# Tuning a minibinder against 3-methylmercaptopropionyl-CoA ligase

The target is 3-methylmercaptopropionyl-CoA ligase from Alphaproteobacteria, possibly just one domain of the enzyme.

Target sequence: MYTLVITGGFNVYPKEIEDEIDAIPGVFESAVIGLPHKDFGEGVTAVVVRSKEAGVDEKTILAALDGRLAKFKLPKRVVFVDELPRNTMGKVQKNVLREHFADLYIPSARAS

The binder has 65 residues and three helices, and starts as: SEEEEYKFMQRLFNLGIMVANIEDLDISEKERNKKINKLLKKAEKKDPKVFKEFIKRDLKRNGLL

This is the structural model for those sequences.
Amino acid sequence: MYTLVITGGFNVYPKEIEDEIDAIPGVFESAVIGLPHKDFGEGVTAVVVRSKEAGVDEKTILAALDGRLAKFKLPKRVVFVDELPRNTMGKVQKNVLREHFADLYIPSARAS
Amino acid sequence: SEEEEYKFMQRLFNLGIMVANIEDLDISEKERNKKINKLLKKAEKKDPKVFKEFIKRDLKRNGLL
């Protein structure tokens, strides 16, 4: 029987991507989440807040990451919001983001 | 092959993101562990090689290997 580490530490996975995104000129902050995907598993998604008046887009962010992260770590999509949702302690509420973007990788057409 | 290794690493990393999603939820420790265990059992059945490597890295990260 294996013992899963229950005290945490899995934030290293999204954090690695977030740190690289946050270093890109024009990015104020980011949150990396997994969203439901029609293929297998979840789609890795970067939710980005741009710096004031910055014009950075998805293509530019993905290109910047391609030289800094192994290709298998790259987000499938980058989406933009005006701000990240936070609780009173300042923690980014990723569940709110996951709910907001739940259909990102799901075809707009019917599927049942 | 190089394509297969890429896909293996992608699935491995994605599993880490999925566990991190659960770890981040504002739920009790008991509910969090239940959700993670359910996810890992699915991973073991569907992708045992990725599962074994994921567990190995988790143990190493925690100094158990």

The site takes in the target's glycine-rich loops around G8 and G41, a strand ending at G34, and helices bearing F10, Y13, F72 and R98. The binder meets it mainly through its first helix. Every structure and outcome here comes from computational prediction, with nothing measured in the lab.

## Round 1: F13Q, R32L, N37F and D58V

Binder F13 rests against target Y13, I17, F72 and K73, and D58 against target F10. Binder N37 grazes target L4, while R32 has no lasting contact. Would binding stay the same with these substitutions?

No, it is predicted to fall sharply, and no reliable pose emerges. Losing a ring from a largely hydrophobic patch is a plausible cause, though the other substitutions may contribute.

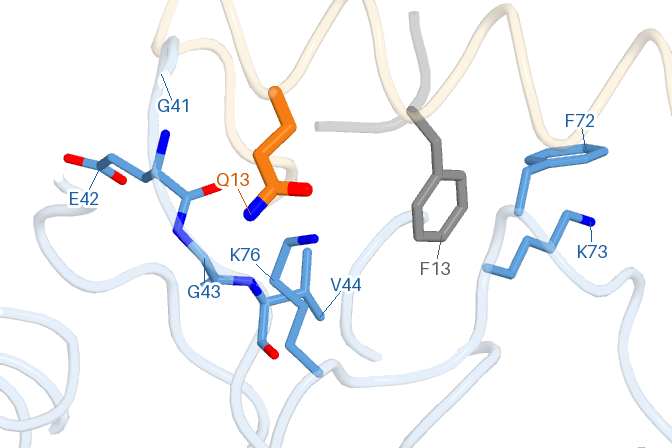
F13Q, overlaid on the earlier pose near target V44, F72 and K73, with the old side chain gray, the new one orange and the target blue. These views use one predicted model apiece and draw its polar contacts as dashes; a bond that most other predictions lack is treated as absent in the text.

## Round 2: E23D

Binder E23 hydrogen-bonds to the target backbone from G8 through N11. What is the verdict on E23D?

Strongly detrimental in the prediction, which cannot settle on a pose. Aspartate keeps the charge but is one carbon shorter, so it probably cannot reach the loop's backbone.

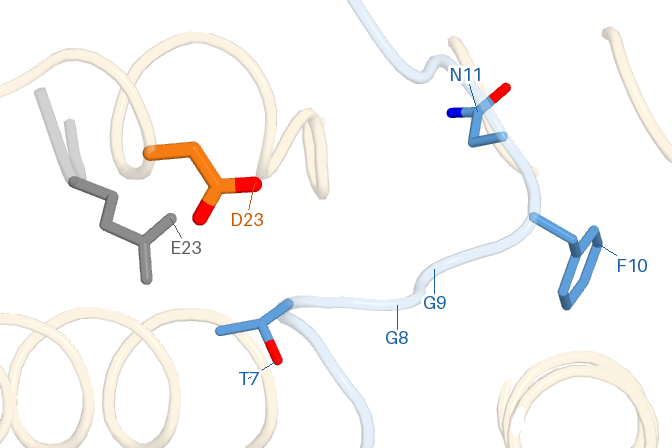
E23D beside target T7 through N11.

## Round 3: N14F

Binder N14, on the first helix, only brushes target E42 and V44. Is the binder improved by N14F?

It appears so: predicted binding rises greatly, and this becomes the best design so far. The ring lies against target F40, G41, G43 and V44, likely helped by glycines that leave the backbone open to a flat side chain. Nearby, binder K7 gains a salt bridge to target E42, and binder R11 a hydrogen bond to the backbone of target F40.

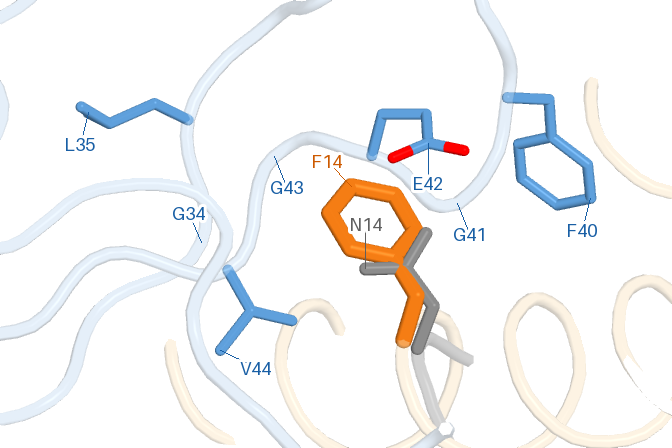
N14F beside target F40, G41, G43 and V44.

## Round 4: I17F

Binder I17 sits against target Y13, P14 and I33. Would the I17F variant bind less well than the best design so far?

Yes, less well, by prediction. The ring also reaches target I17, V32 and V44, but binder R11 loses its backbone hydrogen bond and binder M18 leaves target G34. The extra bulk may nudge the helix out of place.

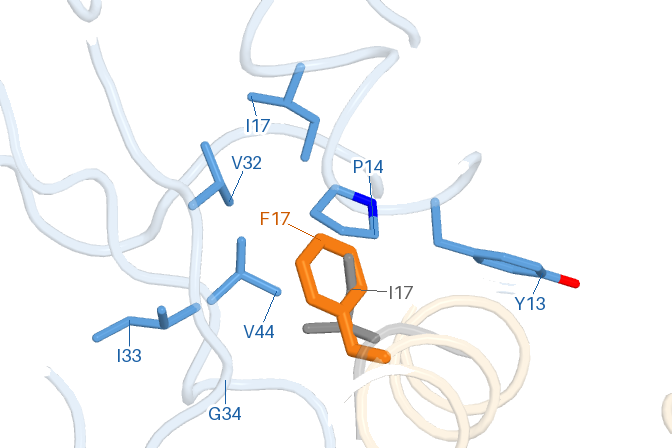
I17F among target Y13, P14, I17, V32, I33 and V44.

## Round 5: F13K, G16N, L25V and F54L

Binder F13 covers the patch around target Y13 and F72, and G16 skims target F10 and Y13. Binder L25 touches target N95, and F54 meets target F10. Do these substitutions favor or disfavor binding?

They strongly disfavor predicted binding, leaving the pose uncertain. Lysine would bring charge into a greasy patch beside target K73, and asparagine may crowd the helix face, but neither is tested alone.

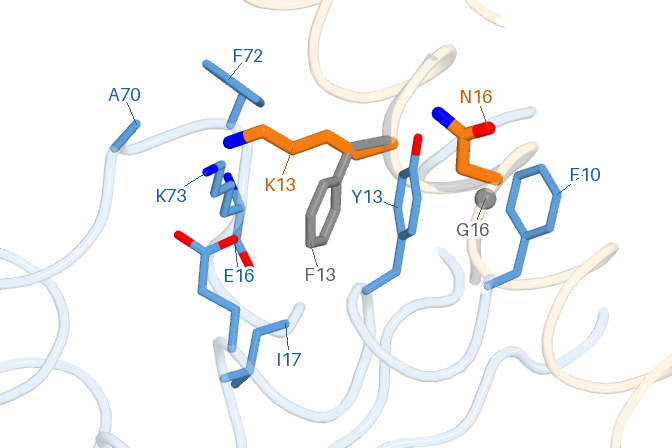
F13K and G16N, overlaid on the earlier pose near target F10, Y13, F72 and K73.

## Round 6: R11G, E23D, D24L and R61Q

Binder R11, E23 and R61 hydrogen-bond to the target backbone at F40, F10 and G8 respectively, and binder D24 forms a salt bridge with target K91. Should this variant bind worse than the best design so far?

Yes, it is expected to bind far worse. Binder L24 touches target N11, and the other new residues make only glancing contact. All those polar links disappear, which probably explains the drop.

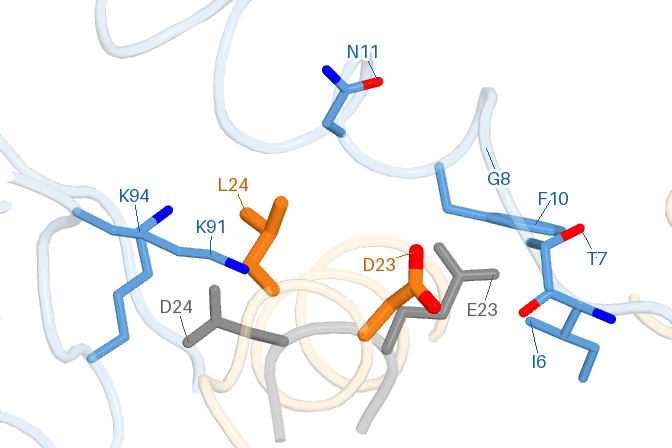
E23D and D24L near target G8, F10, N11 and K91.

## Round 7: Q10N, F14H, E23M and D47Y

Binder Q10 touches target G41, F14 covers the target's F40 loop, and D47 grazes that F40. Binder E23 bonds to the backbone of target F10. If these were the only differences, would binding hold steady?

No, a large decrease is predicted. Binder N10 and H14 gain backbone hydrogen bonds to target F72 and F40 respectively, and binder Y47 leans on target F40. Binder M23, however, touches only target I6. Losing the glutamate's grip may outweigh the gains, though the blame could be shared.

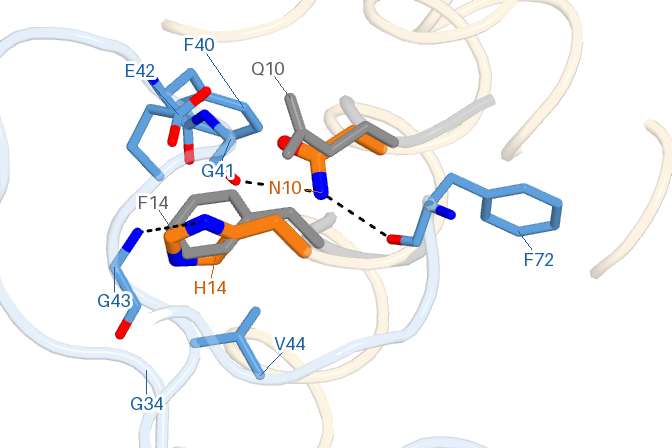
F14H and Q10N near target F40, G41, V44 and F72.

## Round 8: Y6E, Q10E, A20D and I36K

Binder Y6 lies on target K71 and F72, Q10 on target G41, A20 on target F10 and P14, and I36 on target I6. How does this set fare?

It is computed to be highly detrimental, with no dependable pose. Every substitution adds a charge, and an aspartate pressed between the target's phenylalanine and proline could be especially costly.

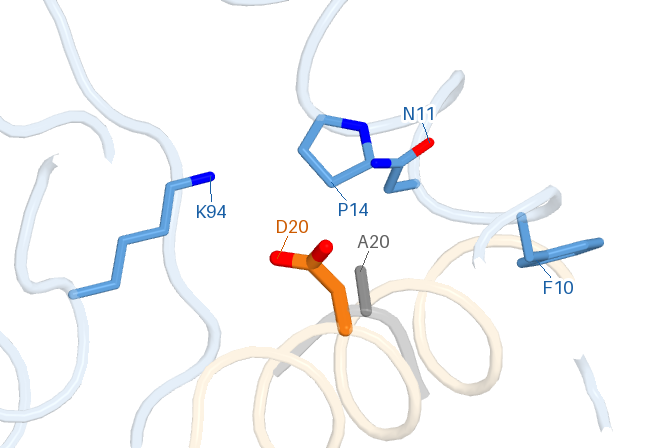
A20D near target F10, N11, P14 and K94.

## Round 9: Y6V, F13G, E23R and I36V

Binder Y6 and F13 both contact target F72, E23 holds the target's G8 loop, and I36 meets target I6. Do these substitutions improve the binder?

It appears not: predicted binding worsens greatly and the pose is unresolved. Removing aromatic rings and reversing the charge at binder position 23 could each be damaging.

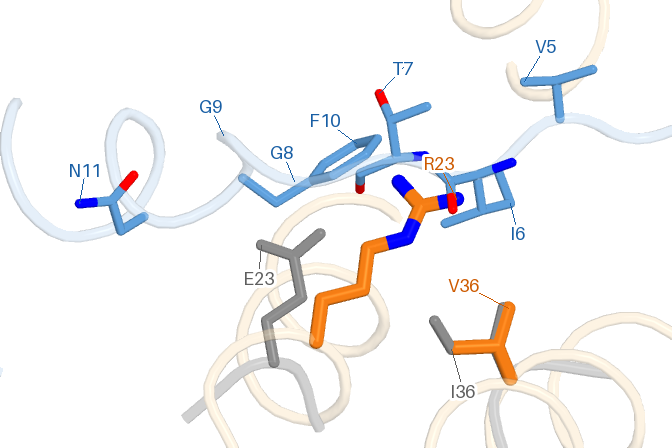
E23R and I36V, overlaid on the earlier pose near target V5 through N11.

## Round 10: D58W

Binder D58, on the third helix, touches target I6. Would D58W bind less well than the best design so far?

Yes, the prediction is weaker. Tryptophan spreads over target L4, I6, T7 and F10 and hydrogen-bonds to the backbone of target G8. Yet binder K7, Q10 and R11 lose links to the target's F40 loop, suggesting that the binder shifts to accommodate it.

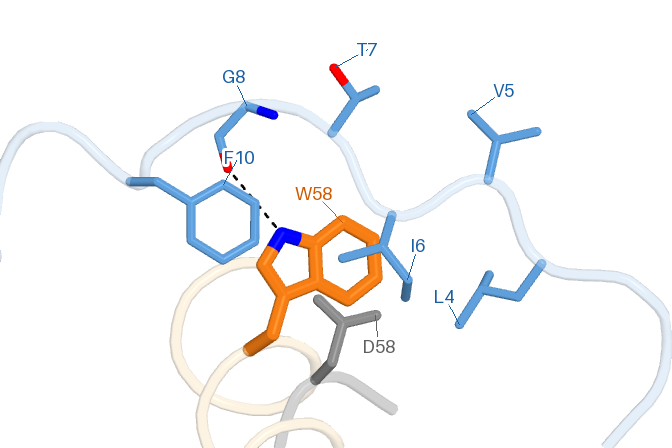
D58W beside target L4, I6, T7, G8 and F10.

## Round 11: D24L

Binder D24, at the end of the first helix, pairs with target K91. Does D24L help or hinder binding?

It greatly hinders predicted binding. Leucine touches target N11 and K94 but cannot form a salt bridge, and binder R11 and R61 lose their backbone hydrogen bonds. This lysine-rich corner seems to need a negative partner.

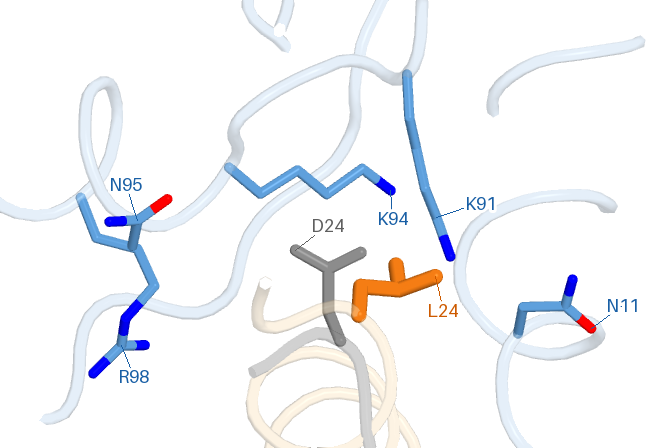
D24L near target N11, K91 and K94.

## Round 12: N21D

Binder N21 hydrogen-bonds to the backbone of target G34 and lies against target R98, bonding to it through its own backbone. Should N21D bind worse?

No, it is predicted to bind better, and it becomes the best design so far. Aspartate keeps the G34 bond and forms a salt bridge with R98. The likely benefit is complementary charge with almost no change in shape.

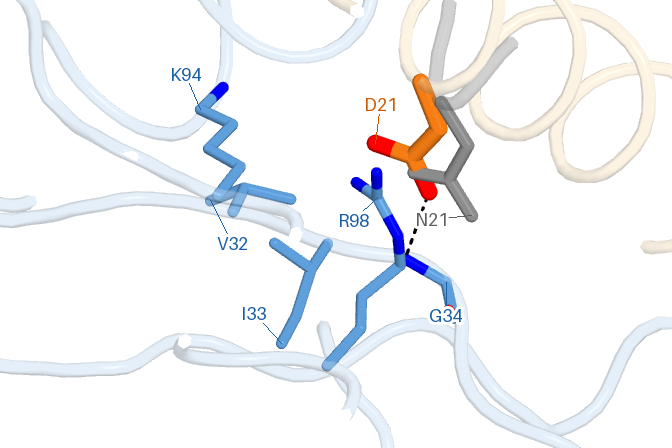
N21D near target G34, K94 and R98.

## Round 13: F14V, A20F, E23D and L40G

Binder F14 covers the target's F40 loop, and A20 sits against target F10 and P14. Binder E23 bonds to the target backbone at G8 and F10, while L40 touches target Y2 and V5. Would binding be unchanged by this set?

No, it drops steeply in the prediction, with no trustworthy pose. E23D was damaging on its own earlier, and shrinking residue 14 while enlarging residue 20 may spoil the fit further.

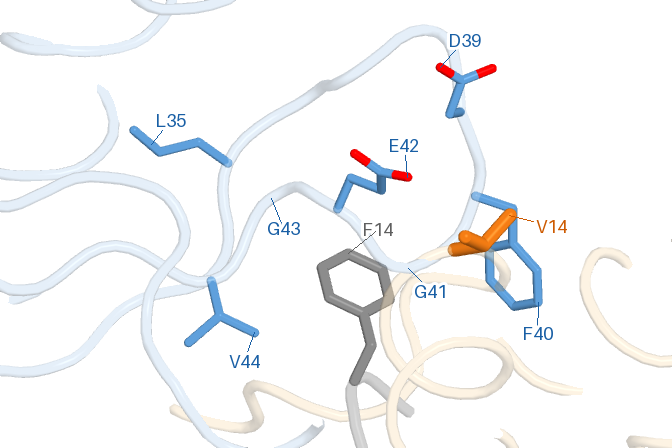
F14V, overlaid on the earlier pose near target F40, G41, G43 and V44.

## Round 14: A43N

Binder A43, on the second helix, lightly touches target F40. What is the verdict on A43N?

Detrimental to predicted binding. Asparagine finds no stable target contact, and binder K7, Q10 and R11 lose links to the target's F40 loop. The contacts don't reveal why the effect spreads.

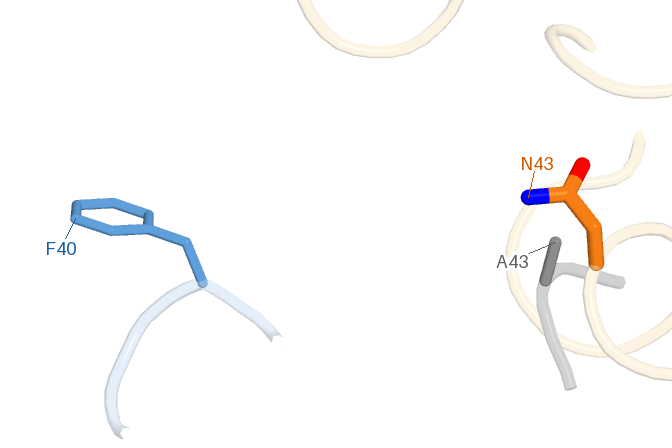
A43N near target F40.

## Round 15: M9E, A20S, K42L and K46E

Binder M9 touches target F72, A20 meets target F10 and P14, and K46 lies on target F40. Binder K42 has no regular partner. Is the binder improved by these substitutions?

It appears so: predicted binding strengthens, and all four carry forward into the best design so far. The new residues keep the same partners, while binder Q10 gains a hydrogen bond to target E42, binder I17 regains target I33, and binder E23 touches target T7. A subtle reseating may be responsible, but no single substitution can take the credit.

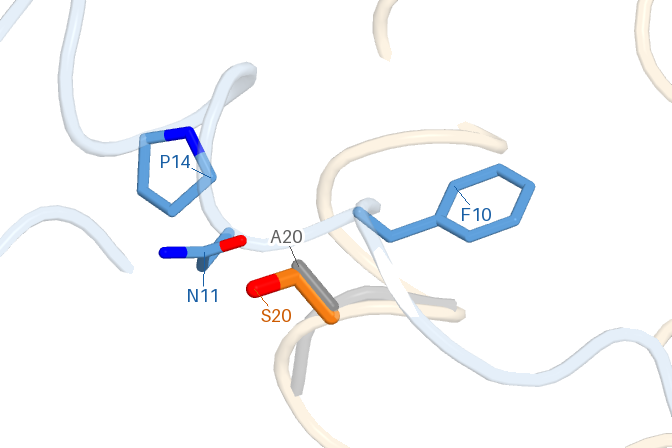
A20S beside target F10, N11 and P14.

## Round 16: R11I

Binder R11 lies along target F40 and hydrogen-bonds to its backbone. Would R11I weaken binding?

Yes, according to the prediction. Isoleucine still touches F40, but its side chain cannot donate a hydrogen bond, which is the likely cost.

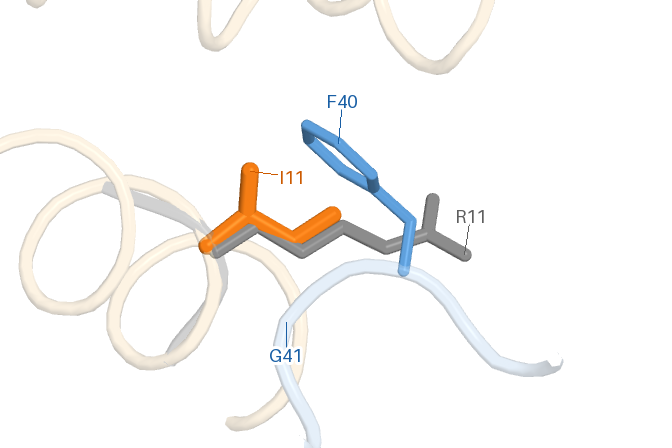
R11I beside target F40 and G41.

## Round 17: D58E

Binder D58 now only skims target I6 and F10. Does D58E favor or disfavor binding?

It heavily disfavors predicted binding. Glutamate grazes target F10, N11 and V12, while binder E23 loses its bond to the target F10 backbone and binder Q10 its bond to target E42. As with tryptophan, a longer side chain may disturb contacts elsewhere, though the size of this drop is hard to explain.

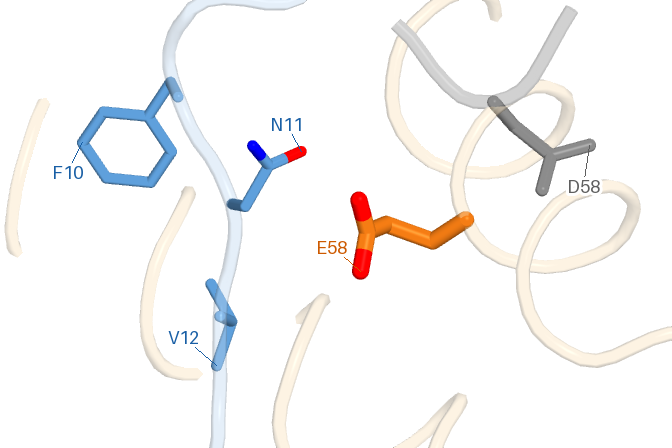
D58E near target F10, N11 and V12, with the old binder overlaid on the new pose.

## Round 18: E9L, Q10R, R11L and S20K

Binder E9 touches target F72, Q10 bonds to target E42, R11 bonds to the backbone of target F40, and S20 sits on target F10 and P14. Should this variant bind worse than the best design so far?

Yes, far worse, in the prediction. Binder R10 gains a salt bridge to target E42 and backbone bonds to target F72 and L74, and binder L9 stays on F72. But binder L11 lacks the arginine's bond, K20 loses target F10, K7 loses target E42, and E23 loses target G8. Together these losses probably outweigh the new links.

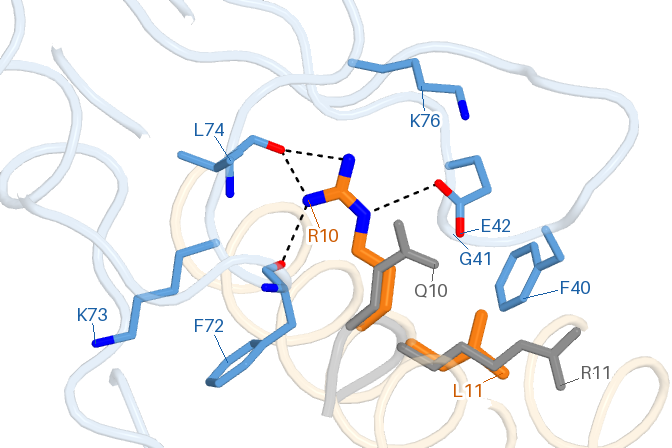
Q10R and R11L near target F40, E42, F72 and L74.

## What this target wants

The best design overall comes from round 15. It carries M9E, N14F, A20S, N21D, K42L and K46E, and is predicted to bind far better than the start, with a confidently modelled interface.

Final sequence: SEEEEYKFEQRLFFLGIMVSDIEDLDISEKERNKKINKLLKLAEKEDPKVFKEFIKRDLKRNGLL

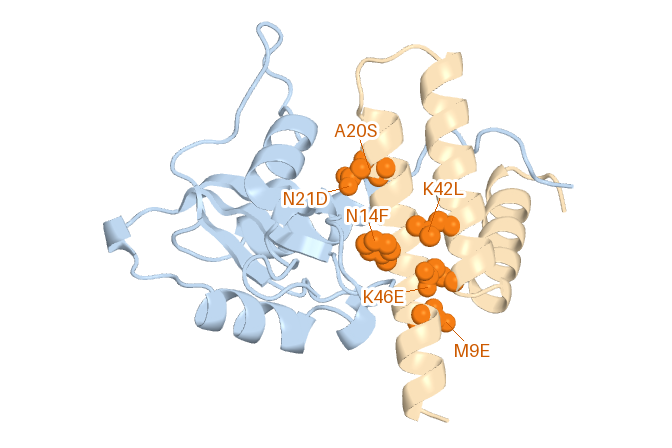
The final complex, with the target pale blue, the binder pale orange and side chains that differ from the start as orange spheres.

The predictions favor an interface carried by the binder's first helix. They favor phenylalanine at position 14 over the target's F40 loop, arginine at 11 bonding to that loop's backbone, and isoleucine over phenylalanine at 17. Toward the helix's end they favor acids: glutamate at 23 to reach the target's G8 loop, and aspartates at 21 and 24 to meet target R98 and K91.

Aromatics at binder positions 6 and 13 against target F72, and a small residue at 20, also look worth keeping, although these were only changed alongside other positions.

The predictions disfavor shortening binder E23, swapping R11 or D24 for hydrophobic residues, and enlarging A43 or D58. Extra contacts from a bulkier side chain tend not to pay when they come at the cost of existing hydrogen bonds and salt bridges.